# An antibody Fv against a bacterial DUF1214 domain-containing protein

The starting design is an antibody Fv that sits across several strands and neighboring loops of its target, a bacterial DUF1214 domain-containing protein. Every structure and outcome here comes from prediction, not from the lab. Numbering runs sequentially along each chain, with no antibody scheme.

Target: MNVVPEDNDGNTPYTLTIAEKVPVDGFTSITVYNSKGYLEKNSLDAYSINNVTAQKNQDGTVTIHFGGDPSNSNYLPITPGWNYIVRMYQPKKELLEGSWKFPDSKAVK

Starting design: VH: EVQLLESGPGLVKPSQTLSLTCTVSGGSIRNDTVEWSWIRQHPGKGLEWIGYIFYIGITGYNPSLKSRVAMSVDTSKNQFSLTLSSVTAADTAVYYCARVRRGNFAFGIWGQGTLVTVSS VL: DIQMTQSPSSLSASVGDRVTIACRASQSVVFLLNWYQQKPGKAPKLLIYAASNLESGVPSRFSGSGSGTDFTLTISSVRPEDFATYFCQQSLIFPYTFGQGTKVDIK

Modelled complex:
């Protein structure tokens, strides 16, 4: 699933909160790309995060920080025109049939 | 650098189970950003993806093989393995283990391949 | 499943020729299209990832272009070591699928 955030100017941070019980038997990964669809080199070597090994919130959810403060947990740098791809491993019927939908990211202003 | 090497019997009789092991060297199999994979190539033909495994044991298989294939990982030996049950001559192929490269989902590292012949 | 179709299935080229190989996906793979080179008796080797990114150590005469359903691998001036079979592969949707291959032979 490719997602192009509405305010993808590279200066507007976004957060994505992934529920603990996504309807997958495997896991979900998030990968950030530049406007040309490439991995943008960065000093953190940070391009992708998955919800199994990421730092979890107290309620078991995972919050991914796109841009903003690099000290935030699960931080992924962004650039002008950025987008991300969500990858789901072993998706269950609810996801395949569309009765459950992956959450939207939210701009942080 | 990470290297992959396939091992297992080169000859398997029809109806038996094909078993292969991939040994990872020069790095750890415990990597949450990679898919450890098996791919096969029939003689003189194209490539067929068999499946992936993550080091935590999560798998996904090509639907064409799903009923007959199983993969496992042994992190203590830095190895992952493939079994294919009820083989026929159609399963004769060169079998490769490979690693999907972080972020681009490309097979950046391949083993040398091992020929498995299914014959009476 | 996403079917990957390469054209041509084979071609002959002389050293120095420009070689172009096409790959078409049965549905959009966005930019998650990779190219591999395989020589006889050897494992495939990654050349291009994500449509147009040159893998480290791959000569600059190789290039990739395209997005969506139509992709191209180009060798700007073919060398003796480039005579091989080339495969495209999509990595957007499981199962991963490969094109049938394009054999590049010396003329």
């Amino acid at each position: 699933m490719n997602v192009v955030p509405e305010d993808n100017d590279g200066n507007t941070p976004y957060t994505l909160t992934i529920a603990e019980k996504v309807p997958v038997d495997g896991f979900t990964s998030i990968t950030v790309y530049n406007s040309k669809g490439y991995l943008e080199k960065n000093s953190l070597d940070a391009y992708s995060i998955n919800n199994v090994t990421a730092q979890k919130n107290q309620d078991g959810t995972v919050t991914i920080h796109f841009g903003g403060d690099p000290s935030n947990s699960n931080y992924l740098p962004i650039t002008p025109g950025w987008n991300y791809i969500v990858r789901m491993y072993q998706p269950k019927k609810e996801l395949l049939e569309g009765s459950w939908k992956f959450p939207d990211s939210k701009a942080v202003k | 650098e990470v290297q992959l090497l396939e091992s297992g019997p080169g000859l398997v009789k029809p109806s038996q189970t094909l078993s292969l092991t991939c040994t990872v060297s020069g790095g750890s199999i415990r990597n949450d950003t990679v898919e450890w994979s098996w791919i096969r190539q029939h003689p003189g033909k194209g490539l067929e993806w068999i499946g992936y495994i993550f080091y935590i044991g999560i798998t996904g298989y090509n639907p064409s093989l799903k009923s007959r294939v199983a993969m496992s990982v042994d992190t203590s030996k830095n190895q992952f393995s493939l079994t294919l049950s009820s083989v026929t001559a159609a399963d004769t192929a060169v079998y490769y283990c490979a690693r999907v490269r972080r972020g681009n989902f490309a097979f950046g590292i391949w083993g040398q391949g091992t020929l498995v012949t299914v014959s009476s | 499943d996403i079917q990957m179709t390469q054209s041509p299935s084979s071609l002959s080229a002389s050293v120095g020729d420009r070689v172009t190989i096409a790959c078409r996906a049965s549905q959009s793979v966005v930019f998650l299209l990779n190219w591999y080179q395989q020589k006889p008796g050897k494992a495939p080797k990654l050349l291009i990832y994500a449509a147009s990114n040159l893998e480290s150590g791959v000569p600059s005469r190789f290039s990739g272009s395209g997005s969506g359903t139509d992709f191209t691998l180009t060798i700007s001036s073919v060398r003796p070591e480039d005579f091989a079979t080339y495969f495209c592969q999509q990595s957007l949707i499981f199962p991963y699928t490969f094109g049938q291959g394009t054999k590049v032979d010396i003329k």

Heavy-chain E35 forms a salt bridge with target R87 and a hydrogen bond with target Y89, and aromatic side chains from both chains surround that pair. CDR-H2 covers target F27 and Q90, while the light chain reaches target Y33, Y38 and I85.

## CDR-H3 and the surroundings of target R87

Trial 1 changes heavy-chain R to F at position 102, heavy-chain F to Y at position 105 and light-chain L to Y at position 92. R102 only grazes target L39, D45 and Y47, F105 rests against target R87, and L92 brushes it. Modeling suggests the binder gains affinity, and this becomes the running best. F102 now meets target F27 and Y89, Y105 stays on R87, and Y92 covers target M1 and N2, hydrogen-bonding to the N2 backbone. Rings replacing marginal contacts probably help, though no single change can take the credit.

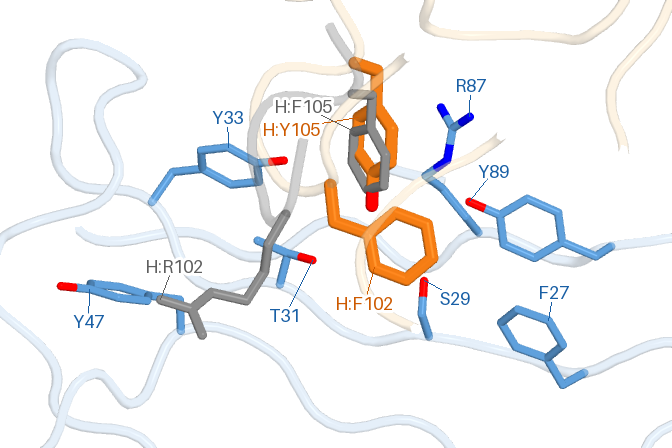
Heavy-chain R to F at 102 and F to Y at 105 with target F27, R87 and Y89; old side chains are gray, new ones orange and target residues blue. The close-ups each come from a single predicted structure, whose polar contacts are dashed; the text goes by what most predictions agree on, which may be fewer bonds.

Let's talk about trial 2: heavy-chain I to T at position 58, heavy-chain Y to K at position 105 and light-chain V to E at position 30. The old residues touch target G26, F27 and Q90 (I58), R87 (Y105) and N2 (V30). The set is predicted to hurt binding badly, and no reliable pose emerges. Lysine beside R87 may be repelled, but all three changes make packing residues more polar.

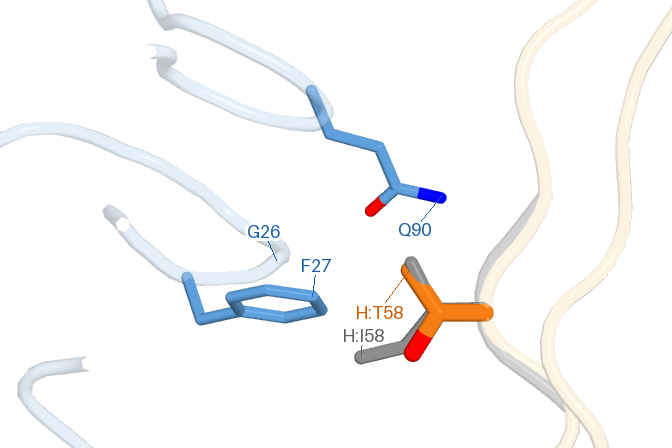
Heavy-chain I to T at 58, overlaid on the earlier pose, with target G26, F27 and Q90.

Trial 3 changes heavy-chain F to Y at position 54 and light-chain Y to F at position 96. F54 lies against target F27 and Y89, and Y96 hydrogen-bonds to target R87. In the model, the pair appears to compromise binding severely, leaving the pose uncertain. F96 lacks the bonding hydroxyl, and Y54 may bury one without a partner. Either could be responsible.

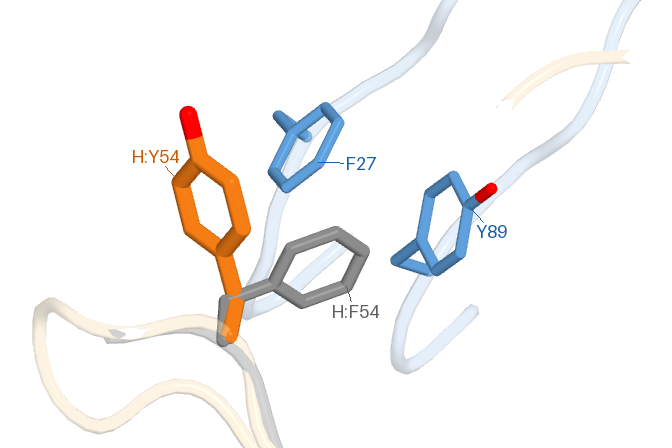
Heavy-chain F to Y at 54, overlaid on the earlier pose, with target F27 and Y89.

## The light chain near target I85

Trial 4 changes light-chain L to Q at position 32, where leucine contacts target I85. With it in place, predicted binding is worse than for the running best. Q32 keeps I85 and hydrogen-bonds to target R87, and heavy-chain Y105 bonds to target S29, but light-chain F94 comes off R87. The new bonds may not repay the lost packing.

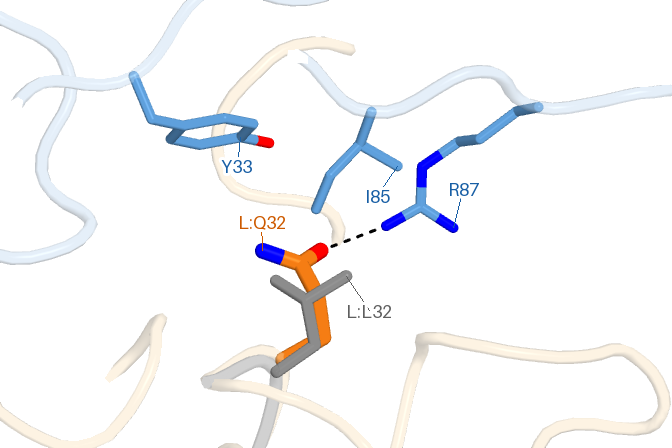
Light-chain L to Q at 32 with target Y33, I85 and R87.

Trial 5 pairs light-chain L to Q at position 32 with light-chain Y to N at position 49. L32 sits on target I85, and framework residue Y49 has no consistent target contact. Modeling suggests a gain in affinity, and both changes enter the running best. Q32 still touches I85 and N49 stays off the target, but light-chain A50 now packs against target Y38 and light-chain S52 hydrogen-bonds to it. Since Q32 alone loses ground, N49 makes the difference here, perhaps by giving CDR-L2 room to settle.

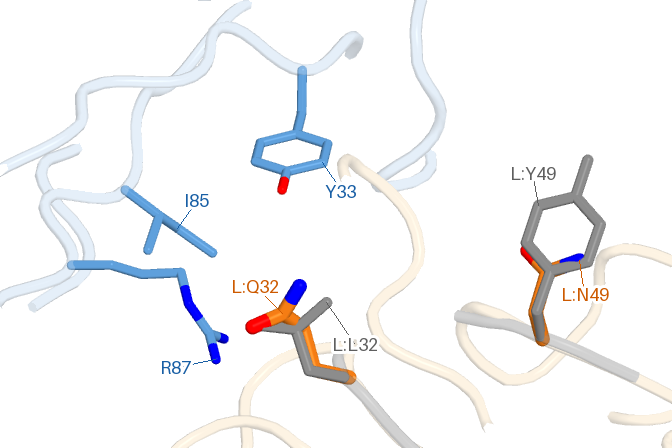
Light-chain L to Q at 32 and Y to N at 49, with target Y33, I85 and R87.

## The center of the interface

Trial 6 is heavy-chain T to N at position 33, a residue with no regular target contact. It is predicted to hurt binding greatly. N33 makes no lasting contact either. Some contacts form elsewhere, but the heavy-chain E35 salt bridge disappears, heavy-chain F54 leaves target Y89, and heavy-chain I58 shifts from target Q90 to V52. The threonine probably helps position its neighbors.

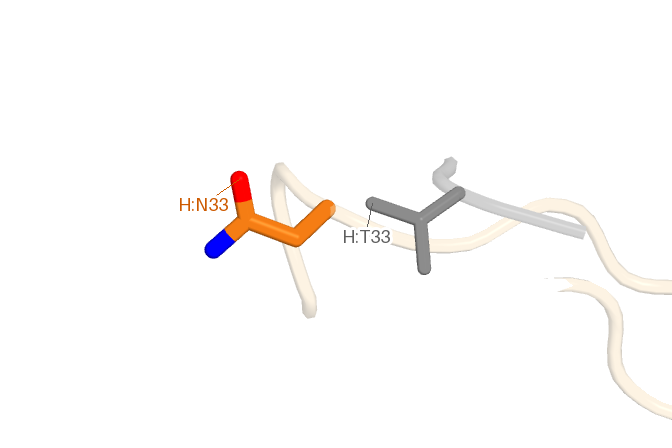
Heavy-chain T to N at 33, with no target residue close enough to draw.

Trial 7 changes light-chain F to I at position 94, where the ring touches target R87 and Y89. By prediction, this appears to compromise binding. I94 holds neither contact, and R87 loses its bonds to heavy-chain E35 and light-chain Y96 while gaining one to light-chain Q32. The flat ring likely helps keep the arginine in place.

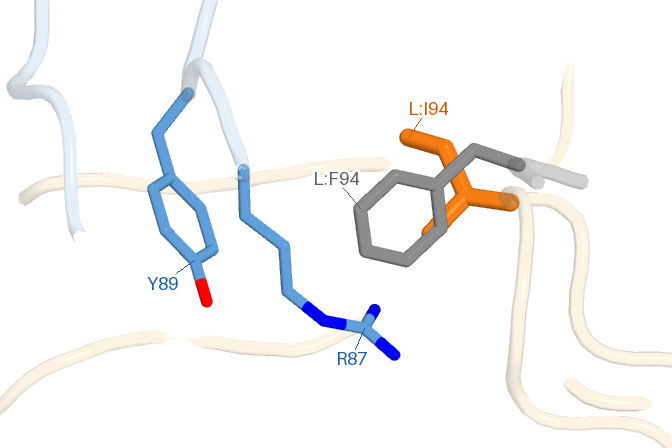
Light-chain F to I at 94 with target R87 and Y89.

Trial 8 changes heavy-chain F to Y at position 102, which in the running best rests on target S48. With tyrosine there, the modeled target is engaged about as well, so F102 stays. Y102 adds packing on target L39 and hydrogen bonds to S48, which may only offset the cost of taking its hydroxyl out of water.

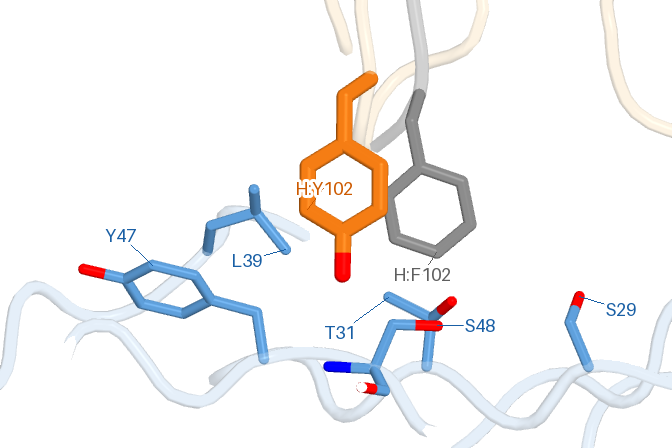
Heavy-chain F to Y at 102 with target L39, Y47 and S48.

Trial 9 changes heavy-chain Y to T at position 52, heavy-chain Y to S at position 105 and light-chain N to S at position 53. The old residues contact target Y89, R87 and Y38, respectively. Modeling suggests a large loss of affinity, with no trustworthy pose. Removing two large rings plausibly hollows out the interface.

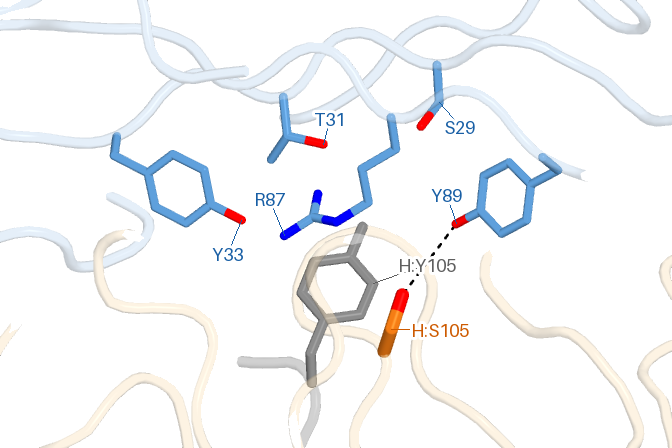
Heavy-chain Y to S at 105 with target Y33, R87 and Y89.

Now take trial 10: heavy-chain Y to H at position 105 and light-chain F to Y at position 94. Both old rings touch target R87, and F94 also touches target Y89. The pair is predicted to hurt binding sharply. H105 keeps R87 and Y94 keeps only Y89, while R87 again trades heavy-chain E35 and light-chain Y96 for light-chain Q32. The resemblance to trial 7 points toward position 94, without clearing the histidine.

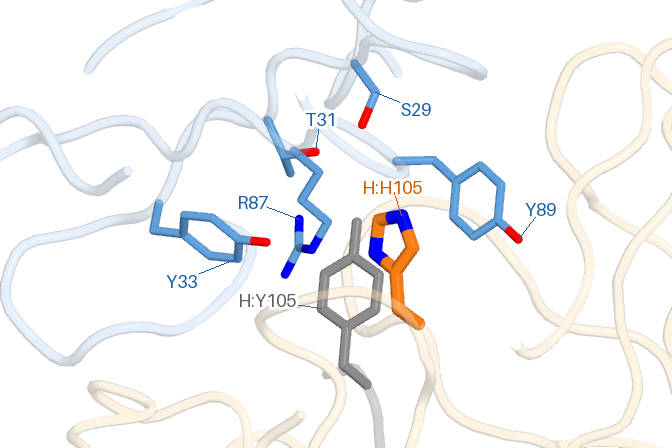
Heavy-chain Y to H at 105 with target S29, R87 and Y89.

## CDR-L2 and target Y38

Trial 11 changes light-chain S to F at position 52 and N to T at position 53. S52 hydrogen-bonds to target Y38, and N53 packs against it. Computed binding appears to be heavily compromised. F52 touches Y38 without the hydrogen bonds, T53 hardly reaches it, and light-chain A50 loses contact. This edge seems to prefer a close, polar fit to added bulk.

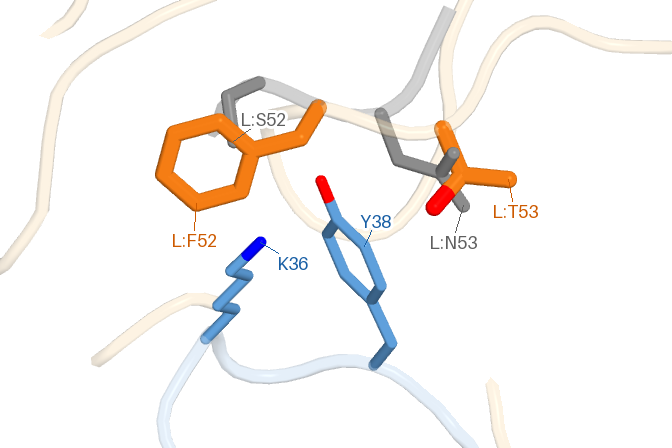
Light-chain S to F at 52 and N to T at 53 with target K36 and Y38.

## Charged and polar positions across both chains

Trial 12 makes three heavy-chain changes: E to V at position 35, I to A at position 58 and F to Y at position 102. E35 bonds to target R87 and Y89, I58 covers target G26, F27 and Q90, and F102 touches target S48. With these in place, predicted engagement is far worse than for the running best. V35 loses contact, A58 moves to target V52, and Y102 lies on target S29, S48 and N50. Y102 alone is neutral, so the missing salt bridge and the shortened residue 58 are the likelier causes.

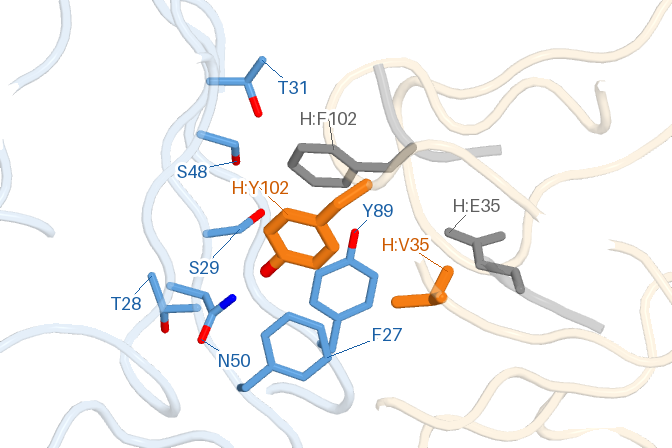
Heavy-chain E to V at 35 and F to Y at 102 with target S29, S48, N50 and Y89.

Trial 13 changes heavy-chain Y to E at position 52 and light-chain Y to R at position 96. Y52 leans on target Y89, and Y96 hydrogen-bonds to target R87. Modeling suggests affinity falls steeply, and the pose is unresolved. Like charges may repel at R87, and glutamate is a poor substitute for a packing ring.

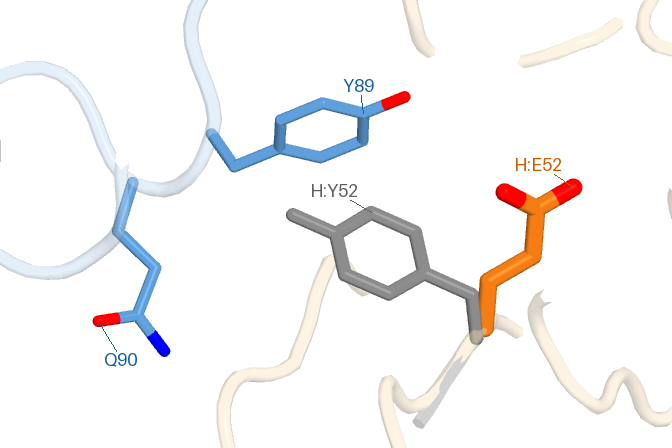
Heavy-chain Y to E at 52, overlaid on the earlier pose, with target Y89 and Q90.

Consider trial 14, light-chain Q to R at position 32, where glutamine touches target I85. It is expected to hurt binding badly, and no dependable pose results. Leucine and glutamine both fit here, whereas arginine is longer and would bring positive charge near target R87.

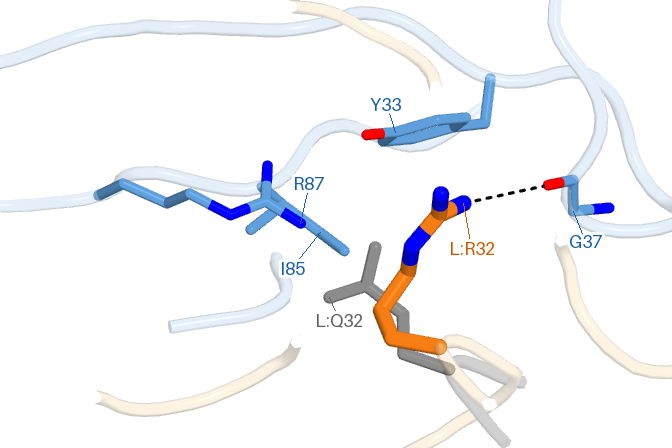
Light-chain Q to R at 32 with target Y33, I85 and R87.

## CDR-H3 and CDR-H2

Trial 15 changes heavy-chain N to S at position 104, which has no stable target contact. In the model it appears to boost binding, and it joins the running best. S104 also stays off the target, but heavy-chain E35 now packs on target Y89 and heavy-chain F102 on target T31, while light-chain S52 loses its backbone bond to target Y38. The contacts don't clearly explain the gain, though CDR-H3 may sit more comfortably.

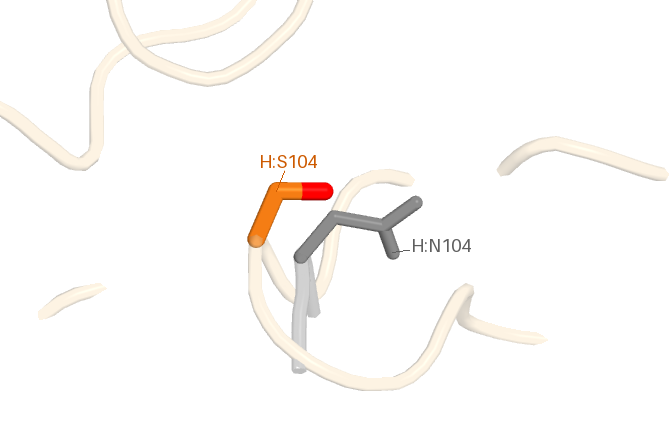
Heavy-chain N to S at 104, with no target residue close enough to draw.

Trial 16 changes heavy-chain F to V at position 54, heavy-chain I to T at position 58 and light-chain F to M at position 94. Together the old residues cover target G26, F27, Y89 and Q90. With these changes, predicted binding is far worse than for the running best. None of the replacements holds a contact, the pose shifts, and heavy-chain E35 and T59 lose target Y89 and Q90, respectively. Too much hydrophobic support has probably gone at once.

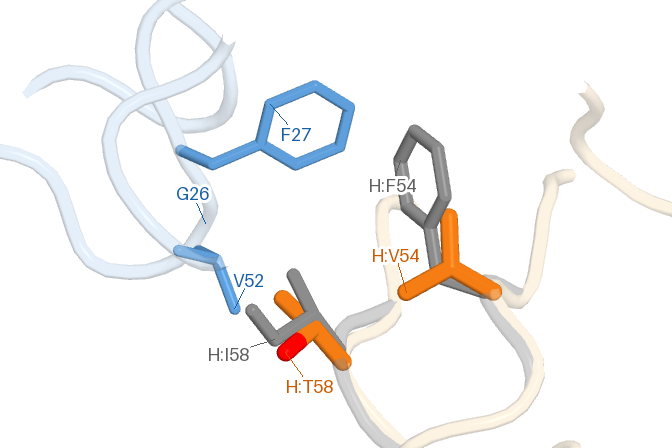
Heavy-chain F to V at 54 and I to T at 58, with the old binder overlaid on the new pose and target G26, F27 and V52.

## What the target wants

The best design overall comes from trial 15. It carries heavy-chain F102, S104 and Y105 with light-chain Q32, N49 and Y92, has a confidently modeled interface, and is predicted to bind far better than the start.

Final design: VH: EVQLLESGPGLVKPSQTLSLTCTVSGGSIRNDTVEWSWIRQHPGKGLEWIGYIFYIGITGYNPSLKSRVAMSVDTSKNQFSLTLSSVTAADTAVYYCARVRFGSYAFGIWGQGTLVTVSS VL: DIQMTQSPSSLSASVGDRVTIACRASQSVVFQLNWYQQKPGKAPKLLINAASNLESGVPSRFSGSGSGTDFTLTISSVRPEDFATYFCQQSYIFPYTFGQGTKVDIK

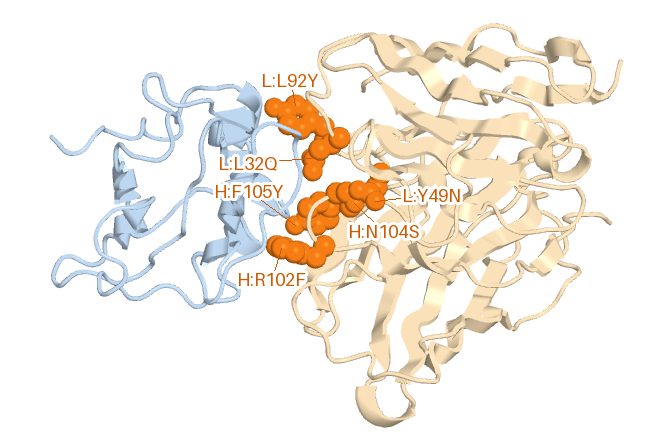
The final complex, with the target pale blue, the binder pale orange and side chains that differ from the start as orange spheres.

The predictions favor an interface built around target R87 and Y89. It needs an acid at heavy-chain 35, a hydrogen-bonding tyrosine at light-chain 96, phenylalanine at light-chain 94, and large rings at heavy-chain 52 and 105. Heavy-chain F54 and I58 supply hydrophobic cover for target F27, although these and several of the rings were only changed in combinations.

At the edges, the models favor F or Y at heavy-chain 102, tyrosine at light-chain 92 over the target's N-terminus, and small polar residues at light-chain 52 and 53 beside target Y38. Away from direct contact, they prefer heavy-chain T33 and S104, and light-chain N49 alongside Q32. Avoid positive charge near target R87, smaller side chains in the aromatic core, and new hydrogen bonds that come at the expense of the salt bridge.